User: How can a minibinder grip a mostly helical surface where greasy side chains lie among charged and polar ones? The target is Plasmid stabilization protein, from Pseudomonadota.

Target sequence: MSRLELSLRARKDLQRLVDFLLPNDPEAAADTVNVIRQALTVLTHQPRIGRPAQGRLRELVIQRGNTGYVALYRVSIDLAEVEVLAIRHQRESGYHPGDL

Starting binder: NEVREEIKETADELEKELKKVGNKILLEALEEAREFAKKHPLEALAILYDLAISLAIFRLFGGSEGEIESQKTSLKIAKRARDLFKLYEEESQ

Modelled complex:
């Protein structure tokens, strides 16, 4: 079972996602963080379940109703460590601001 | 005055939650927020907001009590801090 770590950037991304939801829908904010956590804990058992991304990185697609998130992560060579590097909203209509 | 009292009440509630998980770094940041409240209430509220969100995330990932209700309590404190920030930001303009 792999050890799961969140980078500083990933922790700040979670705060940003909560900040986006909390003013208008506090229950959605709480549910979003919990859904993301539950999805990320899958990586402790199946570190390669995410799709390959740039380089040696992988992406885990996380769905919550009609809203999606993507976690960018890496896996250590011995599979003992998984580090989540960033978390973002899934792009809308085939466009993601960070890809530009 | 009223904003300082509301900040104190929010900080007291957050302190109770922080002590349940025993995170020294977040407790030290809470004391910073209390000091800012004396002259910089909006900054204090922003710090309380960030701490409450950090605590909610810590509880889900850091091996805290692990209950969903504890995480929701931390987010309610965050919302209170944000609502107070908006209220007093508007009044200061």
């Amino acid at each position: 079972m792999s050890r799961l770590e969140l980078s500083l950037r990933a922790r700040k991304d979670l705060q940003r996602l909560v900040d986006f939801l909390l003013p208008n829908d506090p229950e959605a904010a709480a549910d979003t963080v919990n859904v993301i956590r539950q999805a990320l804990t899958v990586l402790t058992h199946q570190p390669r379940i995410g799709r390959p991304a740039q380089g040696r990185l992988r992406e885990l697609v996380i769905q919550r109703g009609n809203t999606g998130y993507v976690a960018l992560y890496r896996v250590s060579i011995d599979l003992a460590e998984v580090e989540v590097l960033a978390i973002r909203h899934q792009r809308e209509s085939g466009y993601h601001p960070g890809d530009l | 005055n009223e904003v300082r009292e509301e900040i104190k009440e929010t900080a007291d509630e957050l302190e109770k939650e922080l002590k349940k998980v025993g995170n020294k770094i977040l407790l030290e940041a809470l004391e910073e927020a209390r000091e800012f409240a004396k002259k910089h209430p909006l900054e204090a509220l922003a710090i309380l907001y960030d701490l409450a969100i950090s605590l909610a995330i810590f509880r889900l990932f850091g091996g805290s009590e692990g209950e969903i209700e504890s995480q929701k309590t931390s987010l309610k404190i965050a919302k209170r801090a944000r609502d107070l920030f908006k209220l007093y930001e508007e009044e200061s303009q």

Model: It has to cover nonpolar surface while leaving polar groups either water or a partner. Every structure and outcome here is computed, and none is confirmed by experiment. Each variant is built on the baseline, the best design so far, and mutations are always in the binder.

User: The starting binder has no reliable placement on the target, so I68 and R82 in its helix 4 have no assignable contacts. Is the I68L, R82Y variant predicted to be an improvement?

Model: Yes, a large one, and it becomes the baseline. The binder now settles into place, with L68 against target N34 and Y82 against target P23. An aromatic ring is a natural partner for proline, but this comparison cannot divide the credit.

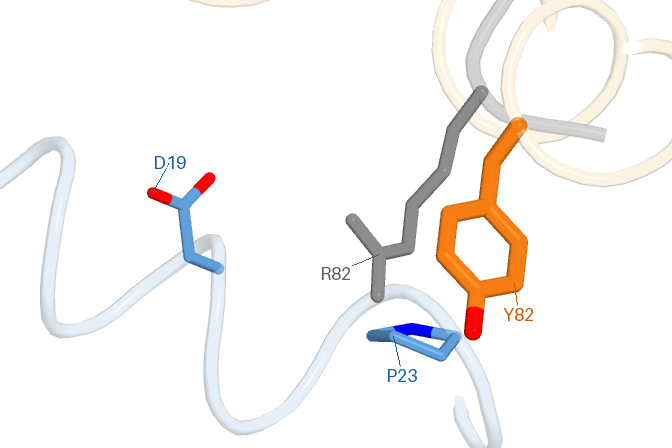
R82Y beside target D19 and P23, with the old side chain gray, the new one orange and target residues blue. Dashes in these pictures mark polar contacts in a single prediction; some don't hold up in repeat predictions, and the text doesn't count them.

User: In binder helix 3, Y49 hydrogen-bonds to target D19 and touches L22. In helix 4, K79 meets target L22 and P26 and hydrogen-bonds to the P23 backbone. Say whether Y49S with K79F raises predicted binding.

Model: It doesn't; it lowers it sharply, so the baseline stays. The variant has no dependable binding position. Serine may be too short to reach, and phenylalanine's side chain cannot donate a hydrogen bond; either could be responsible.

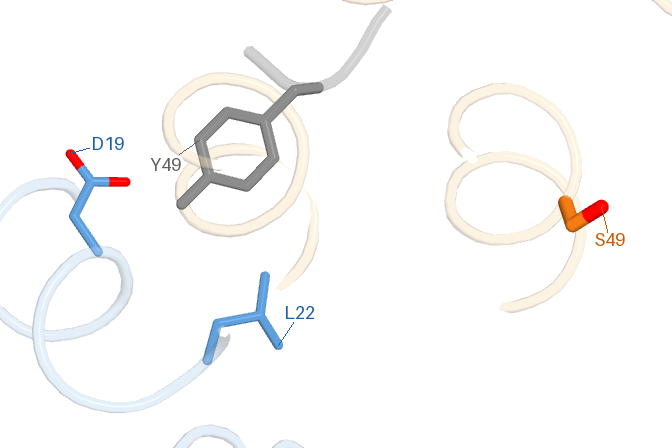
Y49S laid onto the baseline's pose, near target D19 and L22.

User: Y49Q replaces that same tyrosine, while L87K changes a helix 4 residue with no consistent target contact. Classify their effect on binding.

Model: Greatly decreased in the prediction, and neither is kept. Again no clear arrangement emerges. Glutamine may replace the ring's packing poorly, or L87K may disturb the binder's own fold.

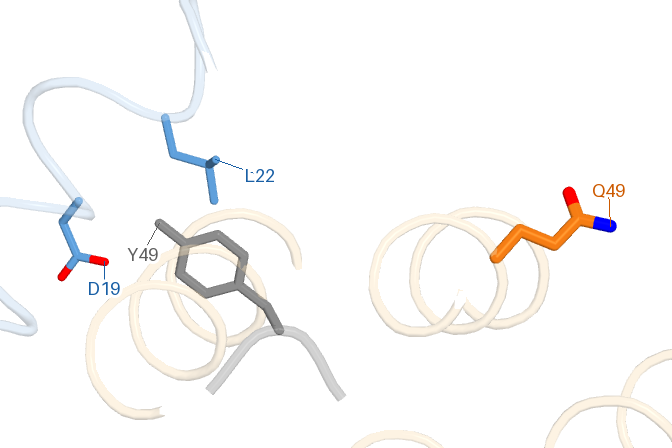
Y49Q superimposed on the baseline's pose, with target D19 and L22.

User: E43, in binder helix 3, makes no lasting target contact, and Y49 still faces target D19 and L22. Would the E43K, Y49K variant bind less well than the baseline?

Model: No, it is predicted to bind better, and both mutations carry forward. K49 forms a salt bridge with target D19 and still reaches L22, although binder D50 now lies near the like-charged D19. K43 stays out of contact, so the bridge is the likelier explanation, though it isn't isolated.

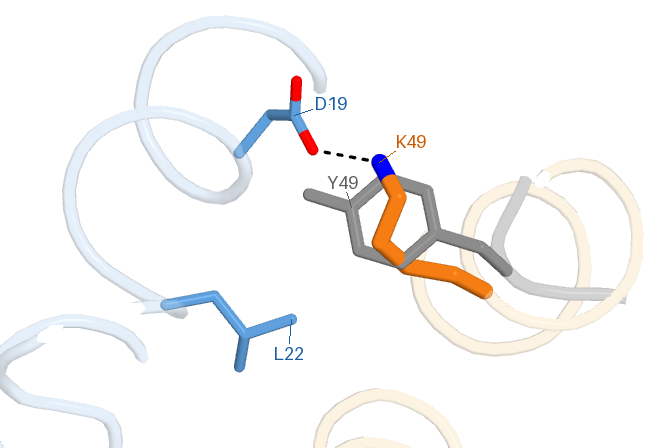
Y49K next to target D19 and L22.

User: Binder K79 now touches target P26 and hydrogen-bonds to the P23 backbone. Verdict on K79V?

Model: Detrimental, as modelled, so lysine stays. Valine rests against target L22 and P26, but that packing apparently fails to repay the lost hydrogen bond.

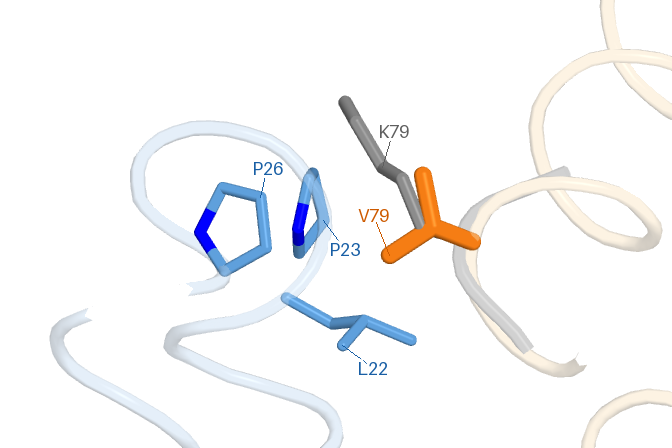
K79V with target L22, P23 and P26.

User: I57, in binder helix 3, lies against target L14 and Q15. Is I57L predicted to improve on the baseline?

Model: No, it is roughly equal, and isoleucine remains. Leucine keeps those neighbors and adds target V33. These similarly sized hydrophobic residues seem interchangeable here, and an extra contact need not bring a gain.

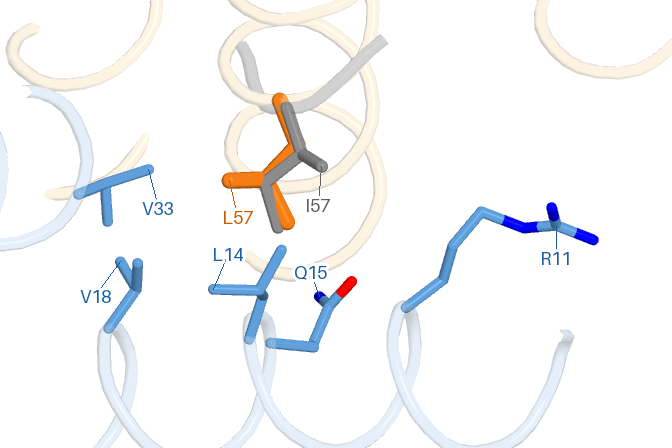
I57L among target R11, L14, Q15, V18 and V33.

User: G66, in the loop between binder helices 3 and 4, has no regular target partner. Does G66P raise predicted binding?

Model: It does, and it joins the baseline. Proline leans on target R37. Its ring supplies surface that glycine lacks, and its restricted backbone may also steady the loop.

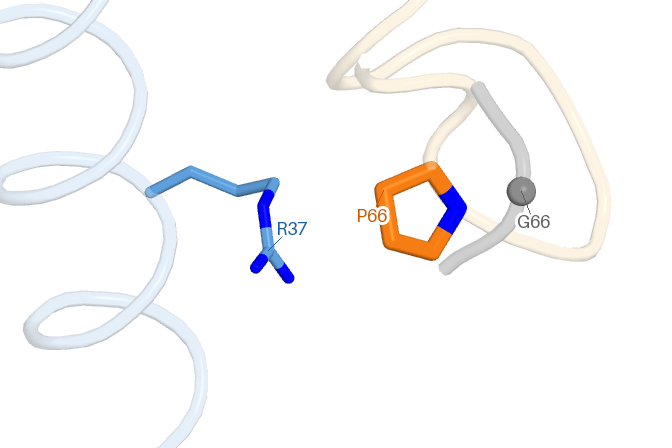
G66P near target R37, with the old binder laid onto the new pose.

User: Q71, in binder helix 4, touches target A30 and hydrogen-bonds to its backbone. Is binding increased, decreased or unchanged by Q71A?

Model: Increased, by prediction, so this is the new baseline. Alanine only grazes target A30, but binder L68 now reaches that residue, and binder K72 gains packing with target E27 and a salt bridge with D31. A smaller side chain probably lets its neighbors seat better, outweighing the hydrogen bond.

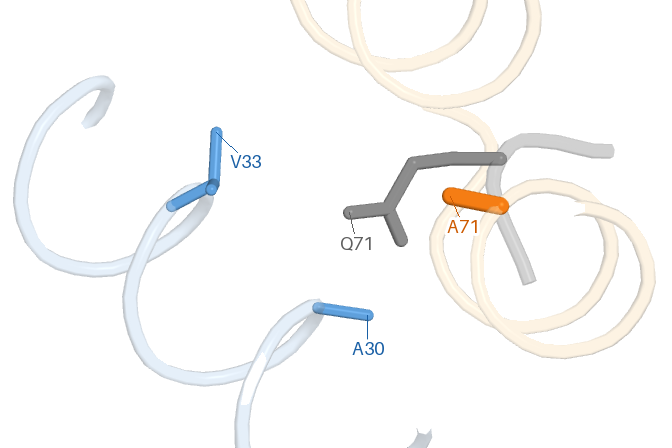
Q71A facing target A30 and V33.

User: F61, in binder helix 3, nestles among target L6, L14, R37 and L40. K76, in helix 4, forms a salt bridge with target E27. Would F61M with K76E bind less well?

Model: Yes, less well in the prediction, and both are dropped. Methionine trades target L40 for V33, while E76 loses touch with the target. Other packing shifts, and the bridge from binder K72 to target D31 disappears. Losing the ring and putting an acid near target E27 are both plausible costs.

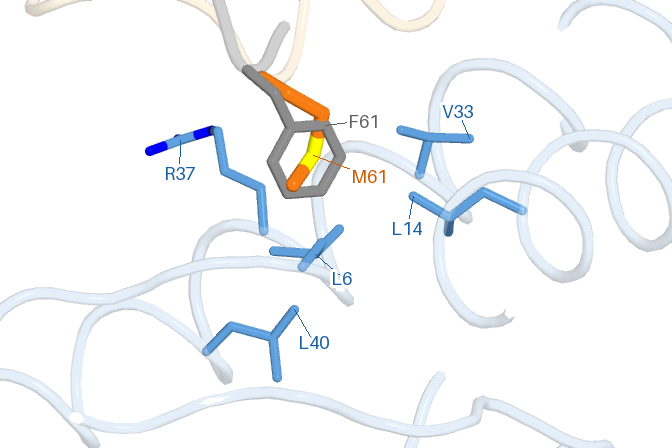
F61M among target L6, L14, V33, R37 and L40.

User: Binder L68 contacts target A30 and N34, and binder A71 just brushes A30. Verdict on L68F with A71S?

Model: Predicted to be detrimental; the baseline holds. F68 adds target D31, but S71 makes no stable contact, and binder K72, L75 and K76 lose interactions with target D31, P26 and E27, respectively. The pair may shift how helix 4 lies.

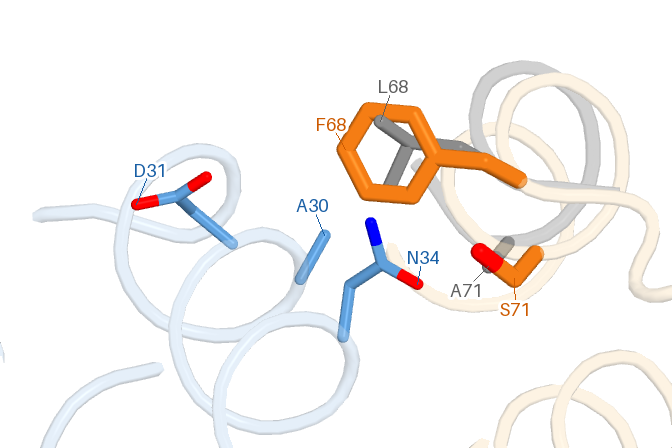
L68F and A71S beside target A30, D31 and N34.

User: With binder L68 still against target A30 and N34, is the reversion L68I a predicted improvement?

Model: No, about equal, so leucine is retained. Isoleucine touches the same residues. This suggests that R82Y matters more in the I68L, R82Y pair, although the surrounding binder now differs.

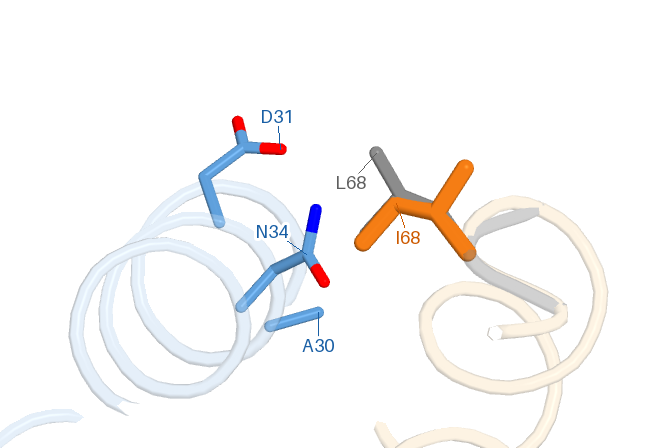
L68I with target A30, D31 and N34.

User: Binder A71 makes only glancing contact with target A30. Say whether A71F raises binding.

Model: It doesn't; predicted binding falls, and alanine stays. The ring reaches target A30 and V33, and binder L60 gains target R37. However, binder L68 loses target A30 and N34, and binder K49 loses target L22. Bulk here seems to push neighbors off the surface, consistent with Q71A.

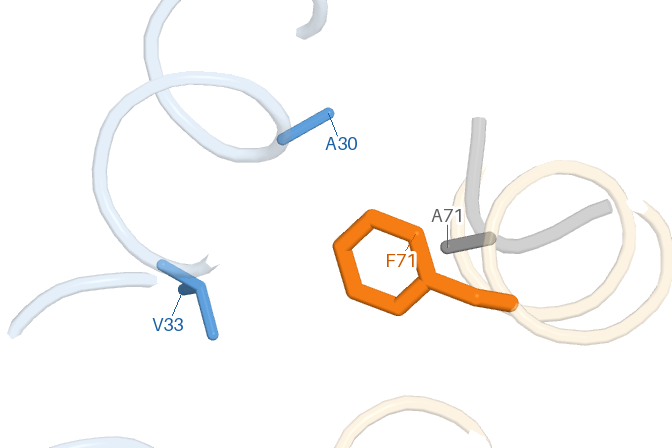
A71F facing target A30 and V33.

User: Binder F61 sits among target L6, L14, R37 and L40, and binder P66 also meets R37. Classify the effect of F61K with P66V.

Model: Computed binding is greatly decreased, and the variant is set aside. K61 scarcely reaches target R37, and V66 has no persistent contact. Farther away, binder K76 loses target E27, and binder K79 its packing against target P23. Lysine probably suits a leucine patch beside an arginine poorly, though removing proline may contribute.

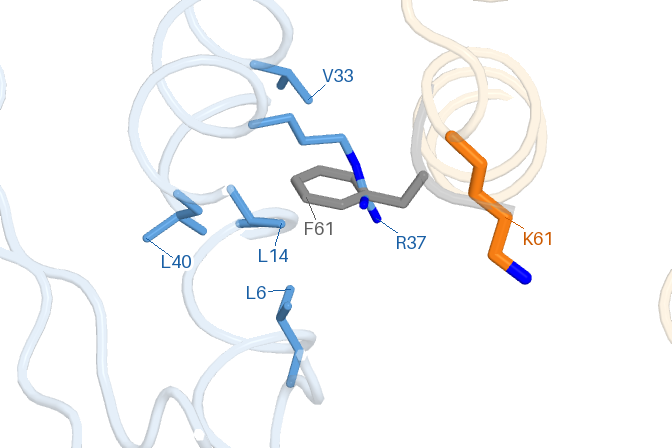
F61K with target L6, L14, V33, R37 and L40.

User: In binder helix 4, L68 touches target A30 and N34, and A78 touches target L22. Would L68W with A78R bind less well?

Model: Yes, far less well as modelled, so neither carries forward. W68 adds target D31. R78 keeps target L22 and bridges to D19, but binder K49 loses both, and binder D50 loses its backbone hydrogen bond to target Q15. Arginine may merely displace an existing partner, and tryptophan's bulk may add a cost.

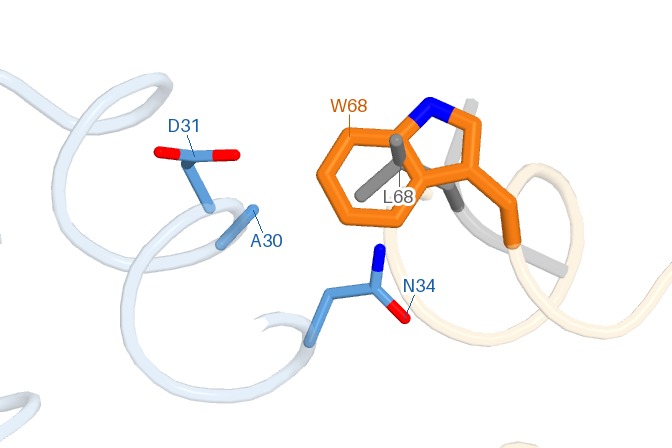
L68W beside target A30, D31 and N34.

User: S54, in binder helix 3, hydrogen-bonds to target Q15. Verdict on S54N?

Model: Neutral in the prediction, and serine stays. Asparagine hardly contacts target Q15, so that hydrogen bond seems to contribute little, perhaps because water can substitute.

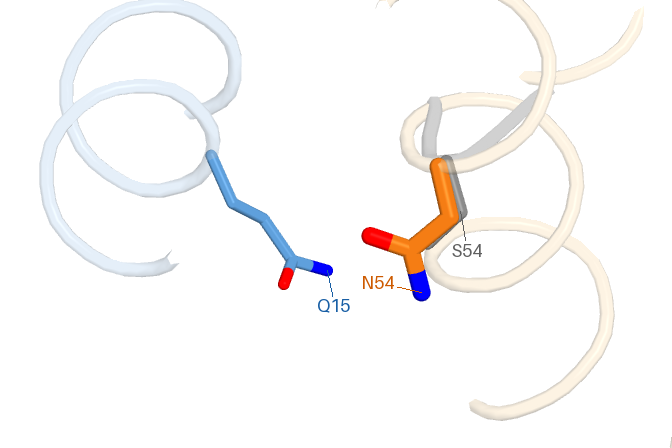
S54N near target Q15.

User: L75, in binder helix 4, lies against target V18, P26, A29 and A30. Is L75E predicted to be an improvement?

Model: No, a large step backward, leaving the baseline as it is. Glutamate keeps the other neighbors but loses target V18, and binder L68 slips off target A30. The likely penalty is stripping water from a carboxylate in a nonpolar patch that offers no countercharge.

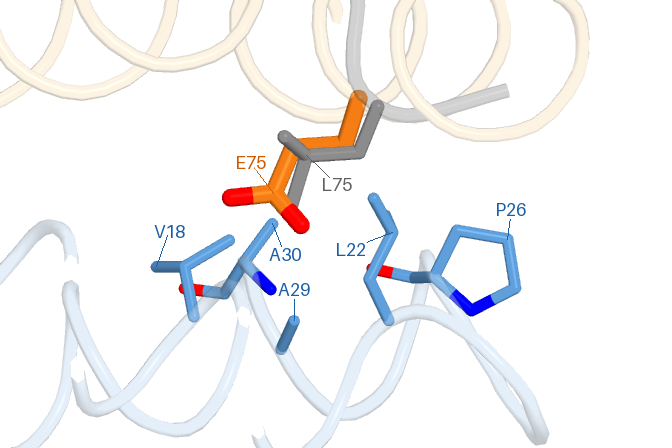
L75E among target V18, L22, P26, A29 and A30.

User: Binder A71 skims target A30, while binder K76 pairs with target E27. Does A71W with K76A raise predicted binding?

Model: It doesn't; it lowers it greatly, and both are discarded. W71 meets target A30 and N34, and A76 cannot keep the salt bridge. Binder L60 moves from target N34 to R37, while binder K49 and L68 lose target L22 and A30, respectively. Crowding and the missing charge pair may both matter.

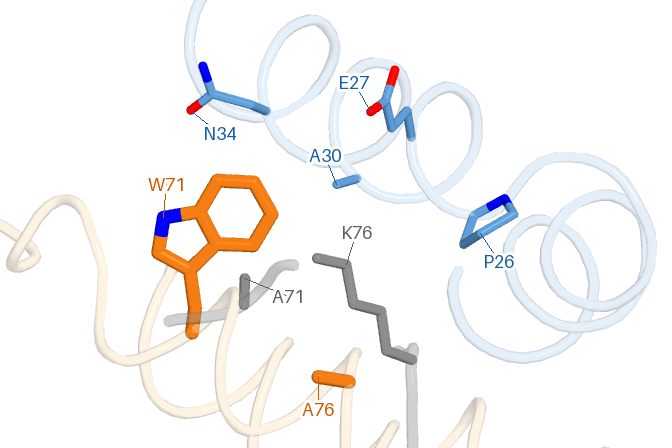
A71W and K76A with target P26, E27, A30 and N34.

User: Binder K49 bridges to target D19 and touches L22, and binder A71 lightly meets target A30. Classify the effect of K49N with A71F.

Model: Strongly decreased predicted binding, so the baseline stands. N49 only brushes its target neighbors. F71 again contacts target A30 and V33 as binder L68 loses its packing. Since A71F alone is less damaging, the short, uncharged asparagine probably adds to the loss.

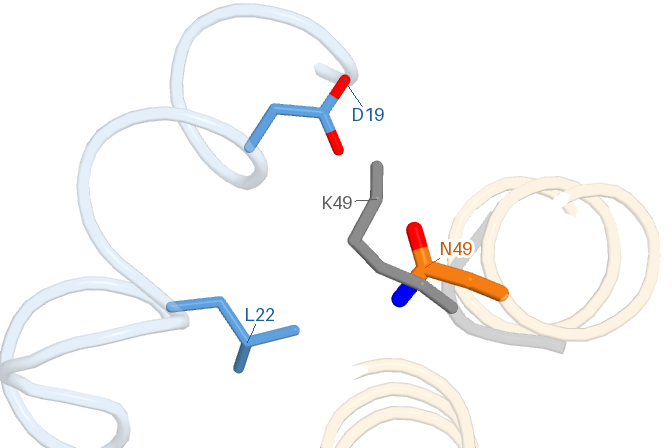
K49N near target D19 and L22.

User: Binder L68 rests on target A30 and N34. Would L68M bind less well than the baseline?

Model: No, it is expected to bind about as well, and leucine stays. Methionine keeps those contacts and adds target D31; binder I53 gains target D19, while binder L60 loses target N34. The position seems to accept various medium-sized nonpolar side chains.

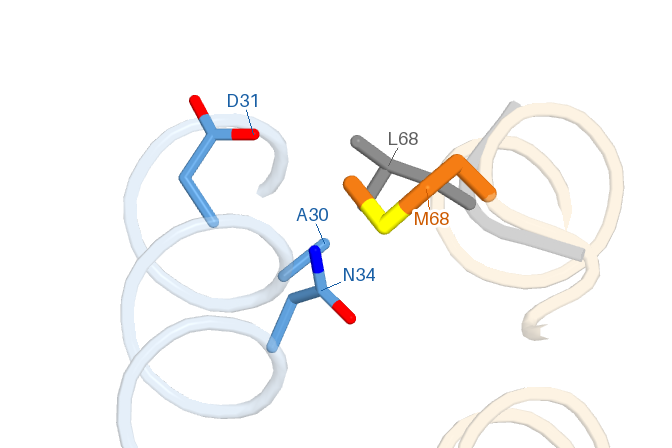
L68M beside target A30, D31 and N34.

User: Which design is best overall?

Model: The baseline carrying E43K, Y49K, G66P, I68L, Q71A and R82Y. It has a confidently modelled interface and is predicted to bind far better than the start.

Final binder: NEVREEIKETADELEKELKKVGNKILLEALEEAREFAKKHPLKALAILKDLAISLAIFRLFGGSEPELESAKTSLKIAKRAYDLFKLYEEESQ

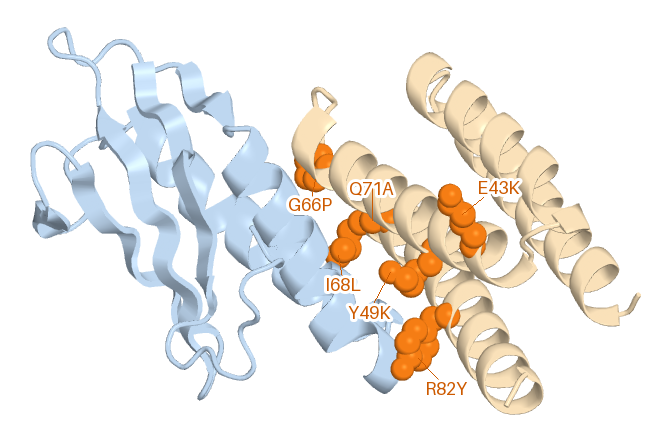
The whole final complex, with the target pale blue, the binder pale orange and side chains that differ from the start as orange spheres.

User: What does this target want from a binder?

Model: The predictions favor hydrophobic anchors on binder helices 3 and 4: L75 against target V18, P26, A29 and A30, and F61 against target L6, L14, R37 and L40. Around them, they favor lysines facing acids, with binder K49, K72 and K76 pairing with target D19, D31 and E27, respectively. At target P23, they favor a hydrogen-bond donor at binder position 79 and probably a ring at 82. They also favor proline at binder position 66 and a small alanine at 71.

There is latitude in the binder for isoleucine or leucine at 57, serine or asparagine at 54, and leucine, isoleucine or methionine at 68. The predictions argue against an acid at 75, bulk at 71 and valine at 79. With less certainty, because the mutations come in pairs, they also disfavor lysine at 61, aromatics at 68, arginine at 78, small or medium neutral polar residues at 49, and removing the positive charge at 76. Overall, they favor adding a contact only where the neighboring residues can keep their hold.